User: The target is bacterial uracil-DNA glycosylase.

Target sequence: MNITNTNWHNMLKEELNKQYYIELKQFLNKEYASKVIYPPQKDVFRAFDLTDYNHVKVVIIGQDPYHGFGQAHGLSFSVKVGVSIPRSLKNIYKELKNTLGCKIAPHGNLTKWAQQGVLLLNSVLTVEAGNPNSHRNRGWEKLTNKAIELLNEKEQPLVFMLWGNNARKKSCLITNKKHLVLQAAHPSPLSASRGFFGCNHFKLANDFLINNNKSSIDWCIT

Starting minibinder sequence: SLSAAEKQRRIAALRRYQAMLVRIMEAALKQQDAEMRRTGAQQDEDYPYPDNEDDPNDPNTKIIRAAERLLAAAKLAVVALQQ

This is the structural model for those sequences.
């Protein structure tokens, strides 16, 4: 499995040569050979492949992939068309309806966001089937933190959306004051009523982009 | 010890078995999704299980979990034959 987007590959190439990443690849080769691991290897770097480093406008940080069969396809919060929409994503769609007037989407595939410059990046890019967080602390976080640090260094102002405590910890990597850092509770049913609903992040992101002479994101999924 | 040809025949059989297990999981997922669409529109906000987790008593969830375990075992058998 490789990052096929040229700009992301070039920005991360030194990281991909470090010992921790070599060890991570060895670990993953064994895991994919002997266990059921999600997403399929071809999808592991989909967020980087769909949202070029130079075209990122908004970053949404997730934890790890969905651990159910058929769900994860390499974009945080997103599921393939034809798969039941996860509860957190239903709550995201509810916020979109209440704040932007979107019709409730008929599927959970967020590829259209990625194509518009929304980097849908999990902190950990693989998971063992049925075992959430099973690939944490194997080196993924070092790679994805480096990606966030590289985005922080961009001259163009970006929007970062950090939902829940794990994502909010990434705020320490986003030190450049030009960026907009939006923080809220996680959209999970367990927390959404305690600070996700009403956060207005999608409108605030578009206002910021427009104020910085960038095109807005069409957040409504059809 | 098994010959190289015999190892390759057994690996091929295990890979066909793996493909069958994937098709079983795909069929169970389609049935589960159809059932959730029929009933889930009436119960969306009341679904009691955490995000990305399934009802463990649902028959399709049981099929998928069992097939995942068998798939992992078949993968291990291939690894053993390749050593």
């Amino acid at each position: 499995m490789n990052i096929t987007n040229t700009n992301w590959h070039n920005m991360l190439k030194e990281e991909l040569n470090k010992q921790y990443y070599i060890e991570l690849k060895q670990f993953l080769n064994k895991e994919y050979a002997s266990k059921v691991i999600y997403p399929p290897q071809k999808d592991v770097f989909r967020a980087f492949d769909l949202t070029d480093y130079n075209h990122v406008k908004v970053v949404i940080i997730g934890q790890d992939p969905y651990h159910g069969f058929g769900q994860a396809h390499g974009l945080s919060f997103s599921v393939k068309v034809g798969v039941s929409i996860p509860r957190s994503l239903k709550n995201i769609y509810k916020e979109l309806k209440n704040t932007l007037g979107c019709k409730i989407a008929p599927h959970g595939n967020l590829t259209k966001w990625a194509q518009q410059g929304v980097l849908l990046l999990n902190s950990v890019l693989t998971v063992e089937a049925g075992n959430p967080n099973s690939h944490r602390n194997r080196g993924w976080e070092k790679l994805t933190n480096k990606a966030i640090e590289l985005l922080n260094e961009k001259e163009q102002p970006l929007v970062f959306m950090l939902w829940g405590n794990n994502a909010r910890k990434k705020s320490c990597l986003i030190t450049n004051k030009k960026h907009l850092v939006l923080q809220a509770a996680h959209p999970s049913p367990l927390s959404a009523s305690r600070g996700f609903f009403g956060c207005n992040h999608f409108k605030l992101a578009n206002d910021f982009l427009i104020n910085n002479n960038k095109s807005s994101i069409d957040w409504c999924i059809t | 010890s098994l010959s190289a040809a015999e190892k390759q025949r057994r690996i091929a059989a295990l890979r066909r078995y793996q493909a069958m297990l994937v098709r079983i999981m795909e069929a169970a997922l389609k049935q589960q999704d159809a059932e959730m669409r029929r009933t889930g529109a009436q119960q969306d906000e009341d679904y009691p299980y955490p995000d990305n987790e399934d009802d463990p008593n649902d028959p399709n969830t049981k099929i998928i979990r069992a097939a995942e375990r068998l798939l992992a075992a078949a993968k291990l058998a291939v690894v053993a034959l390749q050593q």

Expert: Every structure and every change in binding described here is computed, not measured.

User: In the first trial, is binding lost with the binder replacement M25→W?

Expert: Yes, predicted binding declines sharply. M25, in the binder's first helix, rests against the target's F69. With tryptophan there, no reliable bound arrangement emerges, perhaps because the rigid indole cannot fit where a flexible methionine does. The starting design remains the reference, the best design so far.

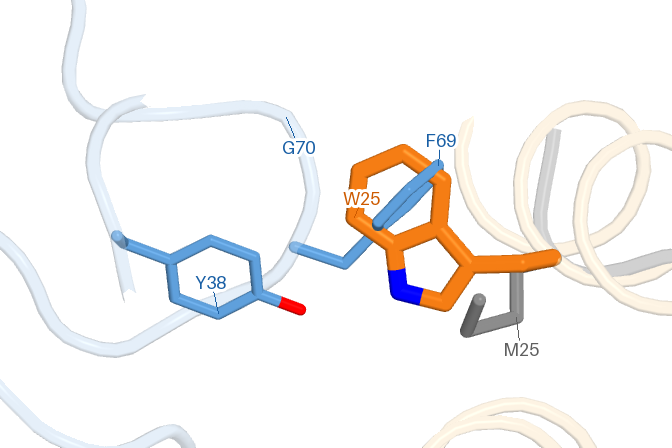
M25→W is overlaid on the reference pose near target Y38, F69 and G70, with the old side chain gray, the new one orange and target residues blue. Only one of the repeated predictions is pictured each time, with dashes for its possible hydrogen bonds; the text follows the consensus of the predictions, so the two can differ.

User: Should E68→M be considered a gain-of-binding variant?

Expert: No, it is predicted to lose binding heavily. E68, in the binder's second helix, hydrogen-bonds to target Y38 and lies against target A129. The variant has no dependable placement, plausibly because methionine cannot stand in for the carboxylate as a hydrogen-bond acceptor. E68 stays.

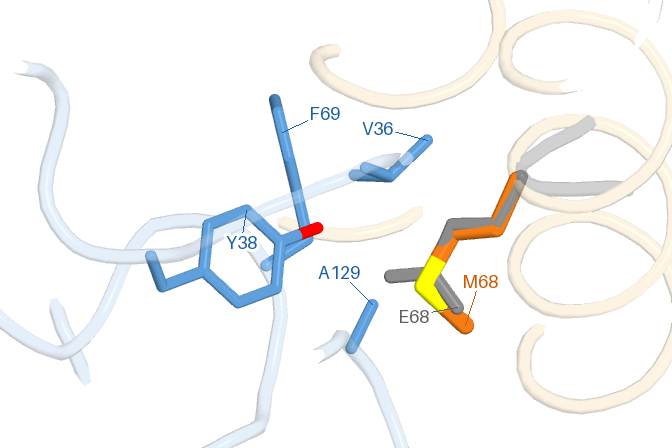
E68→M is superimposed on the reference pose beside target V36, Y38, F69 and A129.

User: What is your best estimate for R65→L with L76→P: does the pair strengthen, weaken or preserve binding?

Expert: Weakens it greatly, by this estimate. In the second helix, R65 grazes target H67 and G130, while L76 leans on target S34. The variant finds no convincing fit. Proline may disrupt the helix, though its effect cannot be separated from the loss of arginine. Neither replacement is kept.

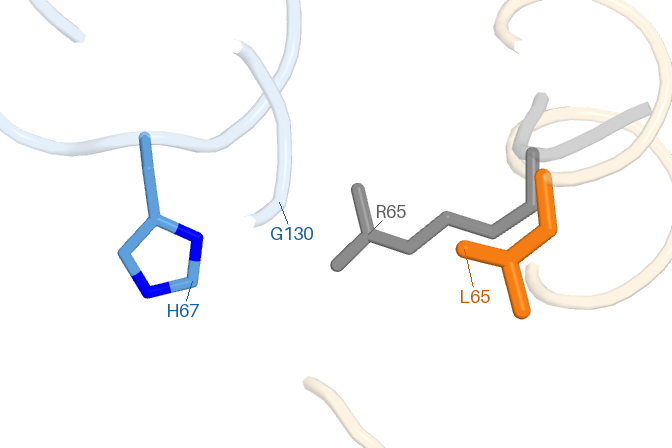
R65→L is placed on the reference pose near target H67 and G130.

User: How does M25→A affect the thermodynamic favourability of binding?

Expert: It is essentially unaffected in the prediction. Alanine still meets target F69, and binder K75 adds contact with target K35. Since tryptophan fares so poorly, position 25 seems to tolerate shrinking much better than added bulk. The reference keeps M25.

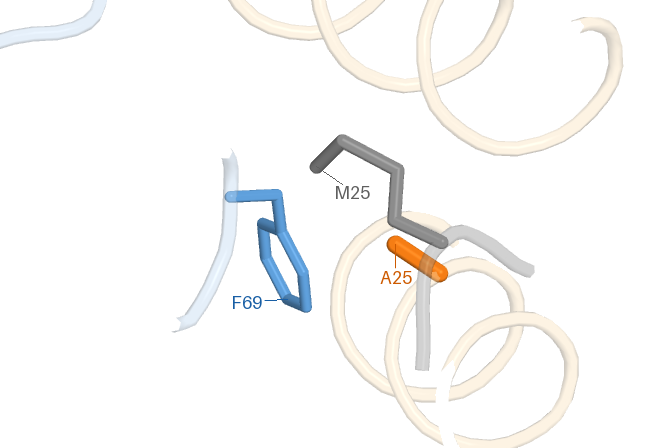
M25→A is shown beside target F69.

User: With E26→F and D33→S, would the binder hold the target more firmly?

Expert: No, less firmly, as modelled. In the first helix, E26 lies against target F69 and D33 hydrogen-bonds to target S84. Phenylalanine might crowd its neighbour, or serine might fall short of its partner, but the variant's placement is too uncertain to tell. The reference stands.

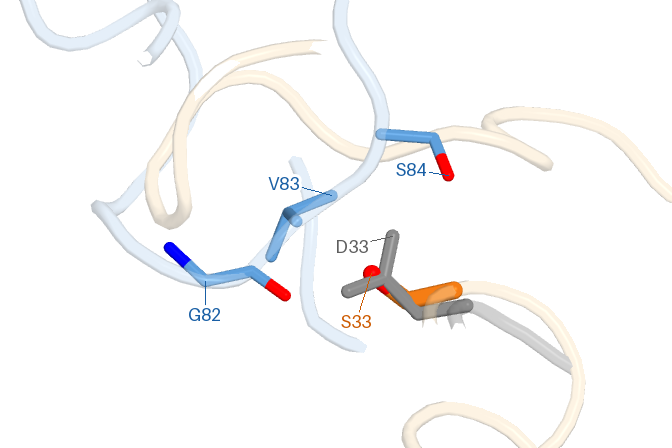
D33→S is overlaid on the reference pose by target G82, V83 and S84.

User: Categorise D33→T with L76→R: affinity-enhancing, affinity-reducing or affinity-neutral.

Expert: Affinity-enhancing, by prediction. Binder position 33 trades its hydrogen bond to target S84 for one to the backbone of target G82. R76 keeps leucine's contact with target S34, as arginine's long aliphatic stem allows. In the binder's loop, Q42 gains contact with target S84, and Y47 gains a backbone hydrogen bond to target R87. Either replacement could be responsible, and both enter the reference.

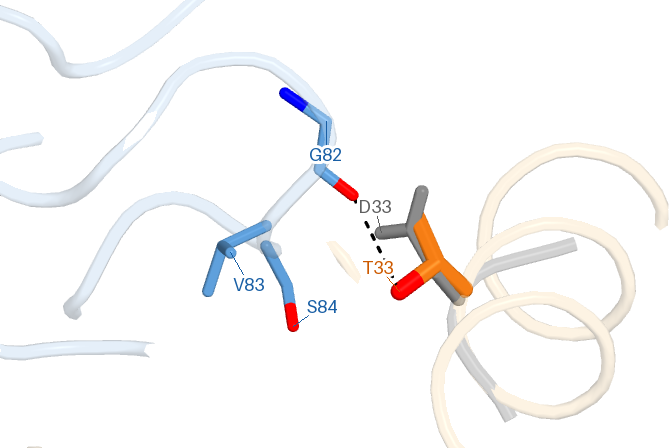
D33→T is shown with target G82, V83 and S84.

User: Is binding lost with N52→G?

Expert: No, the prediction is a gain. In the binder's loop, N52 sits against target Y66, whereas glycine only skims target Y66, H67, G68 and Q71. Its neighbour in the binder, D51, now meets Y66, which suggests that a smaller, more flexible residue lets the loop settle better. G52 is carried forward.

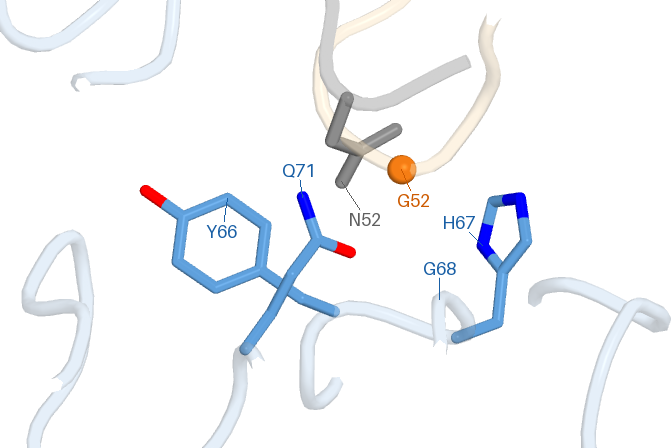
N52→G appears among target Y66, H67, G68 and Q71.

User: Does Q42→I with D51→Q count as a gain-of-binding variant?

Expert: No, computed binding falls steeply. In the reference loop, Q42 makes a backbone hydrogen bond to target K90. D51 nestles against target Y66, P86 and S88, hydrogen-bonding to the S88 side chain and the backbone of R87 and S88. Neither new residue holds a lasting contact, and the binder shifts. A short carboxylate probably suits that cluster of donors better than glutamine, though I42 may share the blame. Both are dropped.

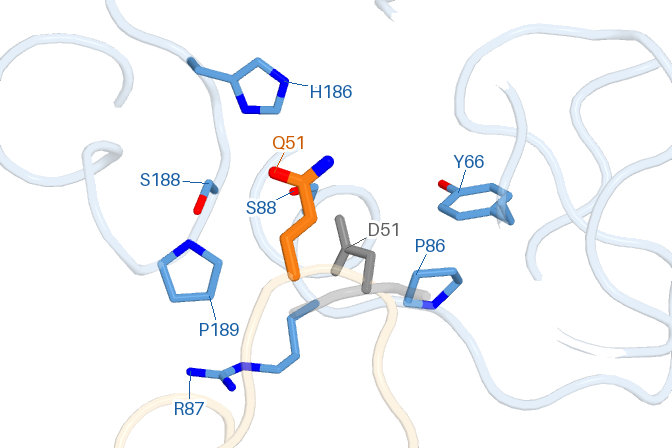
D51→Q is shown with target residues including Y66, P86, R87 and S88.

User: Would you estimate that L71→K with A72→L strengthens, weakens or preserves binding?

Expert: Weakens it severely, by this estimate. In the second helix, L71 rests on target V36, and A72 just reaches target S34, K35 and V36. No trustworthy complex emerges for the variant. Lysine brings charge to a hydrophobic contact and leucine may overfill the adjacent space, so either could hurt. The reference is unchanged.

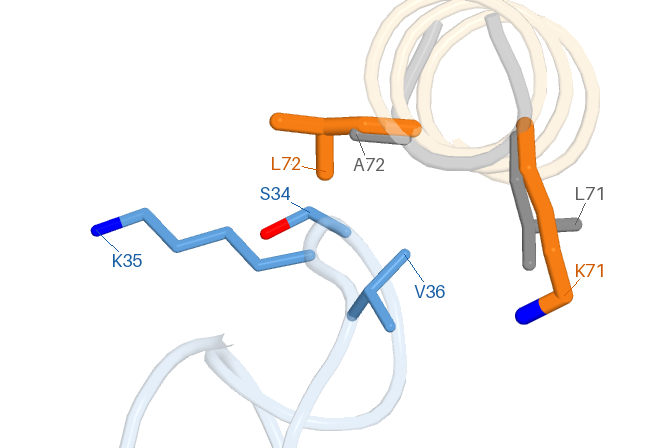
L71→K and A72→L are superimposed on the reference pose near target S34, K35 and V36.

User: What happens to the thermodynamic favourability of binding with D44→R?

Expert: It goes up in the prediction. In the binder's loop, D44 only brushes target R87, and arginine makes no persistent contact with the target, so the contacts do not explain the gain. R44 joins the reference.

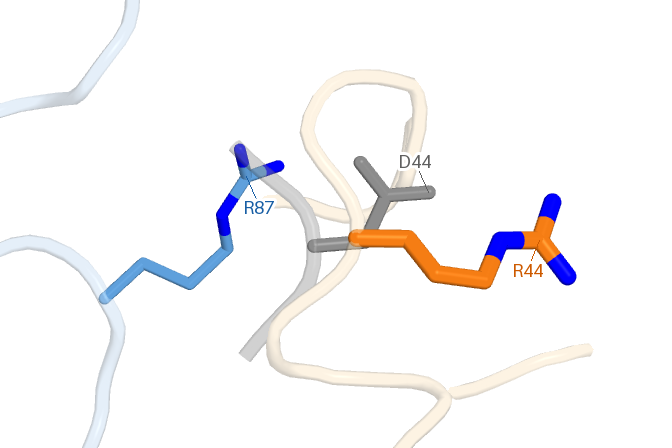
D44→R is shown near target R87.

User: Would the binder grip more firmly with A67→G and A72→V?

Expert: No, it is expected to hold about as firmly as before. Both positions are in the second helix, where neither alanine nor glycine at 67 steadily engages the target. V72 turns a glancing contact into packing against target K35, and binder R76 gains a hydrogen bond to the backbone of target S34. A modestly larger side chain apparently fits at 72, but the pair brings no net benefit and is not kept.

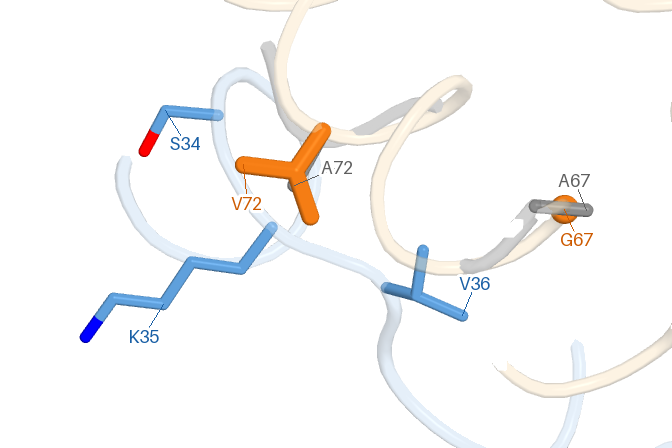
A72→V and A67→G are shown with target S34, K35 and V36.

User: Is G52→H with L71→Y affinity-enhancing, affinity-reducing or affinity-neutral?

Expert: Strongly affinity-reducing, as computed. Y71 keeps leucine's contact with target V36, but H52 loses glycine's light contacts. Binder D51 lets go of target Y66 and loses its hydrogen bonds to target S88. New backbone hydrogen bonds from binder R44 and Y49 to target R87, and a bond from binder E53 to target Q71, do not compensate. Histidine may rearrange the loop, although tyrosine could also contribute. The reference keeps G52 and L71.

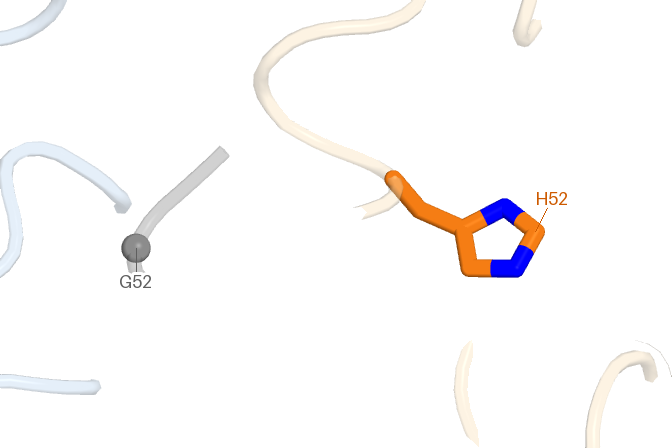
G52→H is shown with the earlier binder overlaid on the new pose, with no target residue close enough to draw.

User: Is binding lost with R44→Q and V79→W?

Expert: Yes, modelled binding declines. Loop residue Q44 grazes target R87, where arginine has no stable contact. Near the end of the second helix, W79 lies against target A33 just as valine does. These contacts explain little: the cost could come from giving up arginine's earlier benefit or from tryptophan's bulk. Neither is adopted.

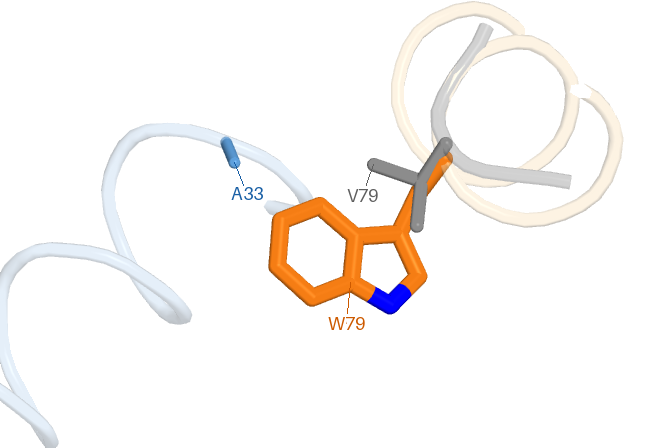
V79→W is shown beside target A33.

User: Should D51→V be considered a gain-of-binding variant?

Expert: No, it loses binding in the prediction. Valine touches target R87, but its side chain cannot reproduce aspartate's hydrogen bonds to target R87 and S88. Binder E53 also loses its hold on target H67, and binder Q42 its bond to the backbone of target I85, although binder T33 bonds to the backbone of target G82. This lone replacement suggests that D51 helps organise the wider loop. D51 stays.

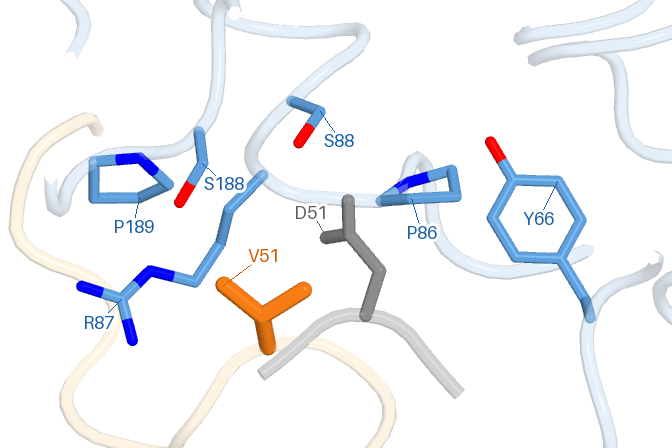
D51→V appears with target residues including Y66, P86, R87 and S88.

User: What is your estimate for T33→N with Q42→P: stronger, weaker or preserved binding?

Expert: Much weaker, by this estimate. In the current reference, T33 only skims target G82, V83 and S84, whereas asparagine hydrogen-bonds to S84 and the G82 backbone. However, Q42's bond to the backbone of target I85 disappears, and proline finds no lasting contact. Proline may constrain the loop unfavourably, though the pair leaves the cause open. Both are discarded.

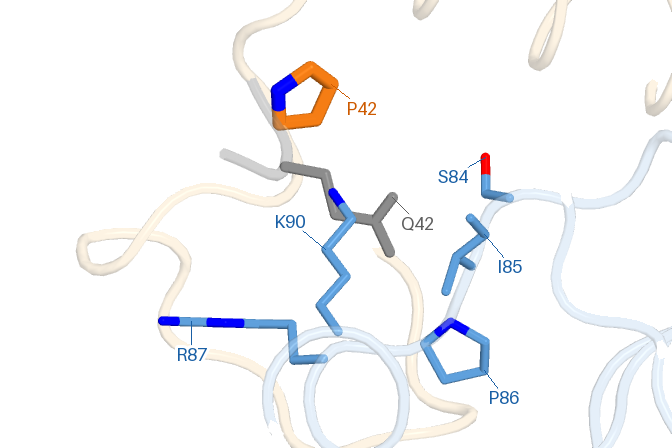
Q42→P is shown near target S84, I85, P86, R87 and K90.

User: How is the favourability of binding affected by D54→F with A67→G?

Expert: It is predicted to go up. Loop residue D54 has no consistent target contact, while phenylalanine lies against target Q71, whose amide offers a flat surface for a ring. Position 67 still makes no steady contact, and binder E68 picks up packing against target A129. F54 is the more obvious contributor, but neither replacement is tested alone. Both enter the reference.

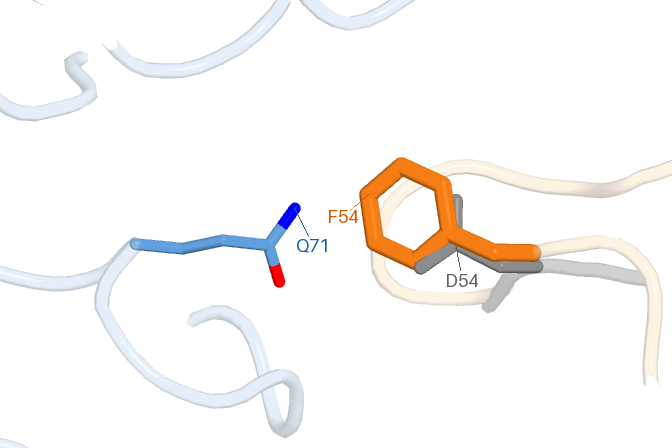
D54→F is shown beside target Q71.

User: Which design is best overall?

Expert: The one carrying D33→T, D44→R, N52→G, D54→F, A67→G and L76→R. It is predicted to bind far better than the start, with a confidently modelled interface.

Its sequence: SLSAAEKQRRIAALRRYQAMLVRIMEAALKQQTAEMRRTGAQQREDYPYPDGEFDPNDPNTKIIRAGERLLAAAKRAVVALQQ

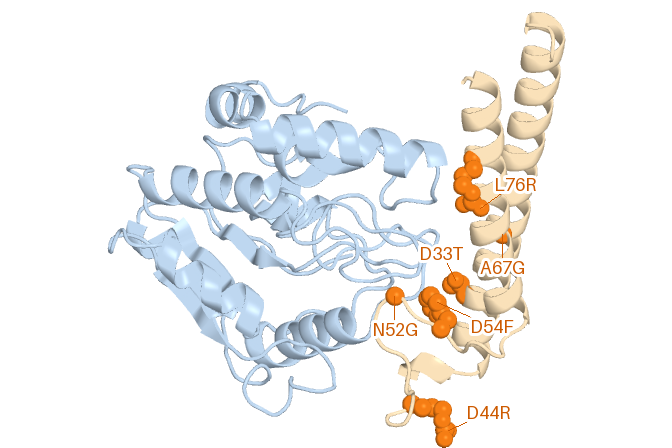
The whole final complex shows the target in pale blue and the binder in pale orange, with side chains that differ from the start as orange spheres.

User: What does this target want from a binder?

Expert: The predictions favour a loop anchored by aspartate at 51, hydrogen-bonded to target R87 and S88, with glycine beside it at 52. Around that anchor, binder Q43 bonds to target K90, Y47 engages target R87, E53 bonds to target H67, and aromatic F54 meets target Q71. Arginine at 44 is favoured without an evident contact.

In the first helix, M25, E26 and L29 gather around target F69, and alanine suffices at 25. In the second, the predictions favour glutamate at 68 for target Y38 and retain hydrophobic L71 and V79 against target V36 and A33. Binder K75 bonds to the backbone of target Y32 and K35, while R76, favoured together with T33, rests on target S34.

They argue against tryptophan at 25 and against nonpolar substitutes for the carboxylates at 51 and 68. With less certainty, because those replacements come in pairs, they also disfavour proline at 42 or 76, histidine at 52, and lysine at 71 beside leucine at 72.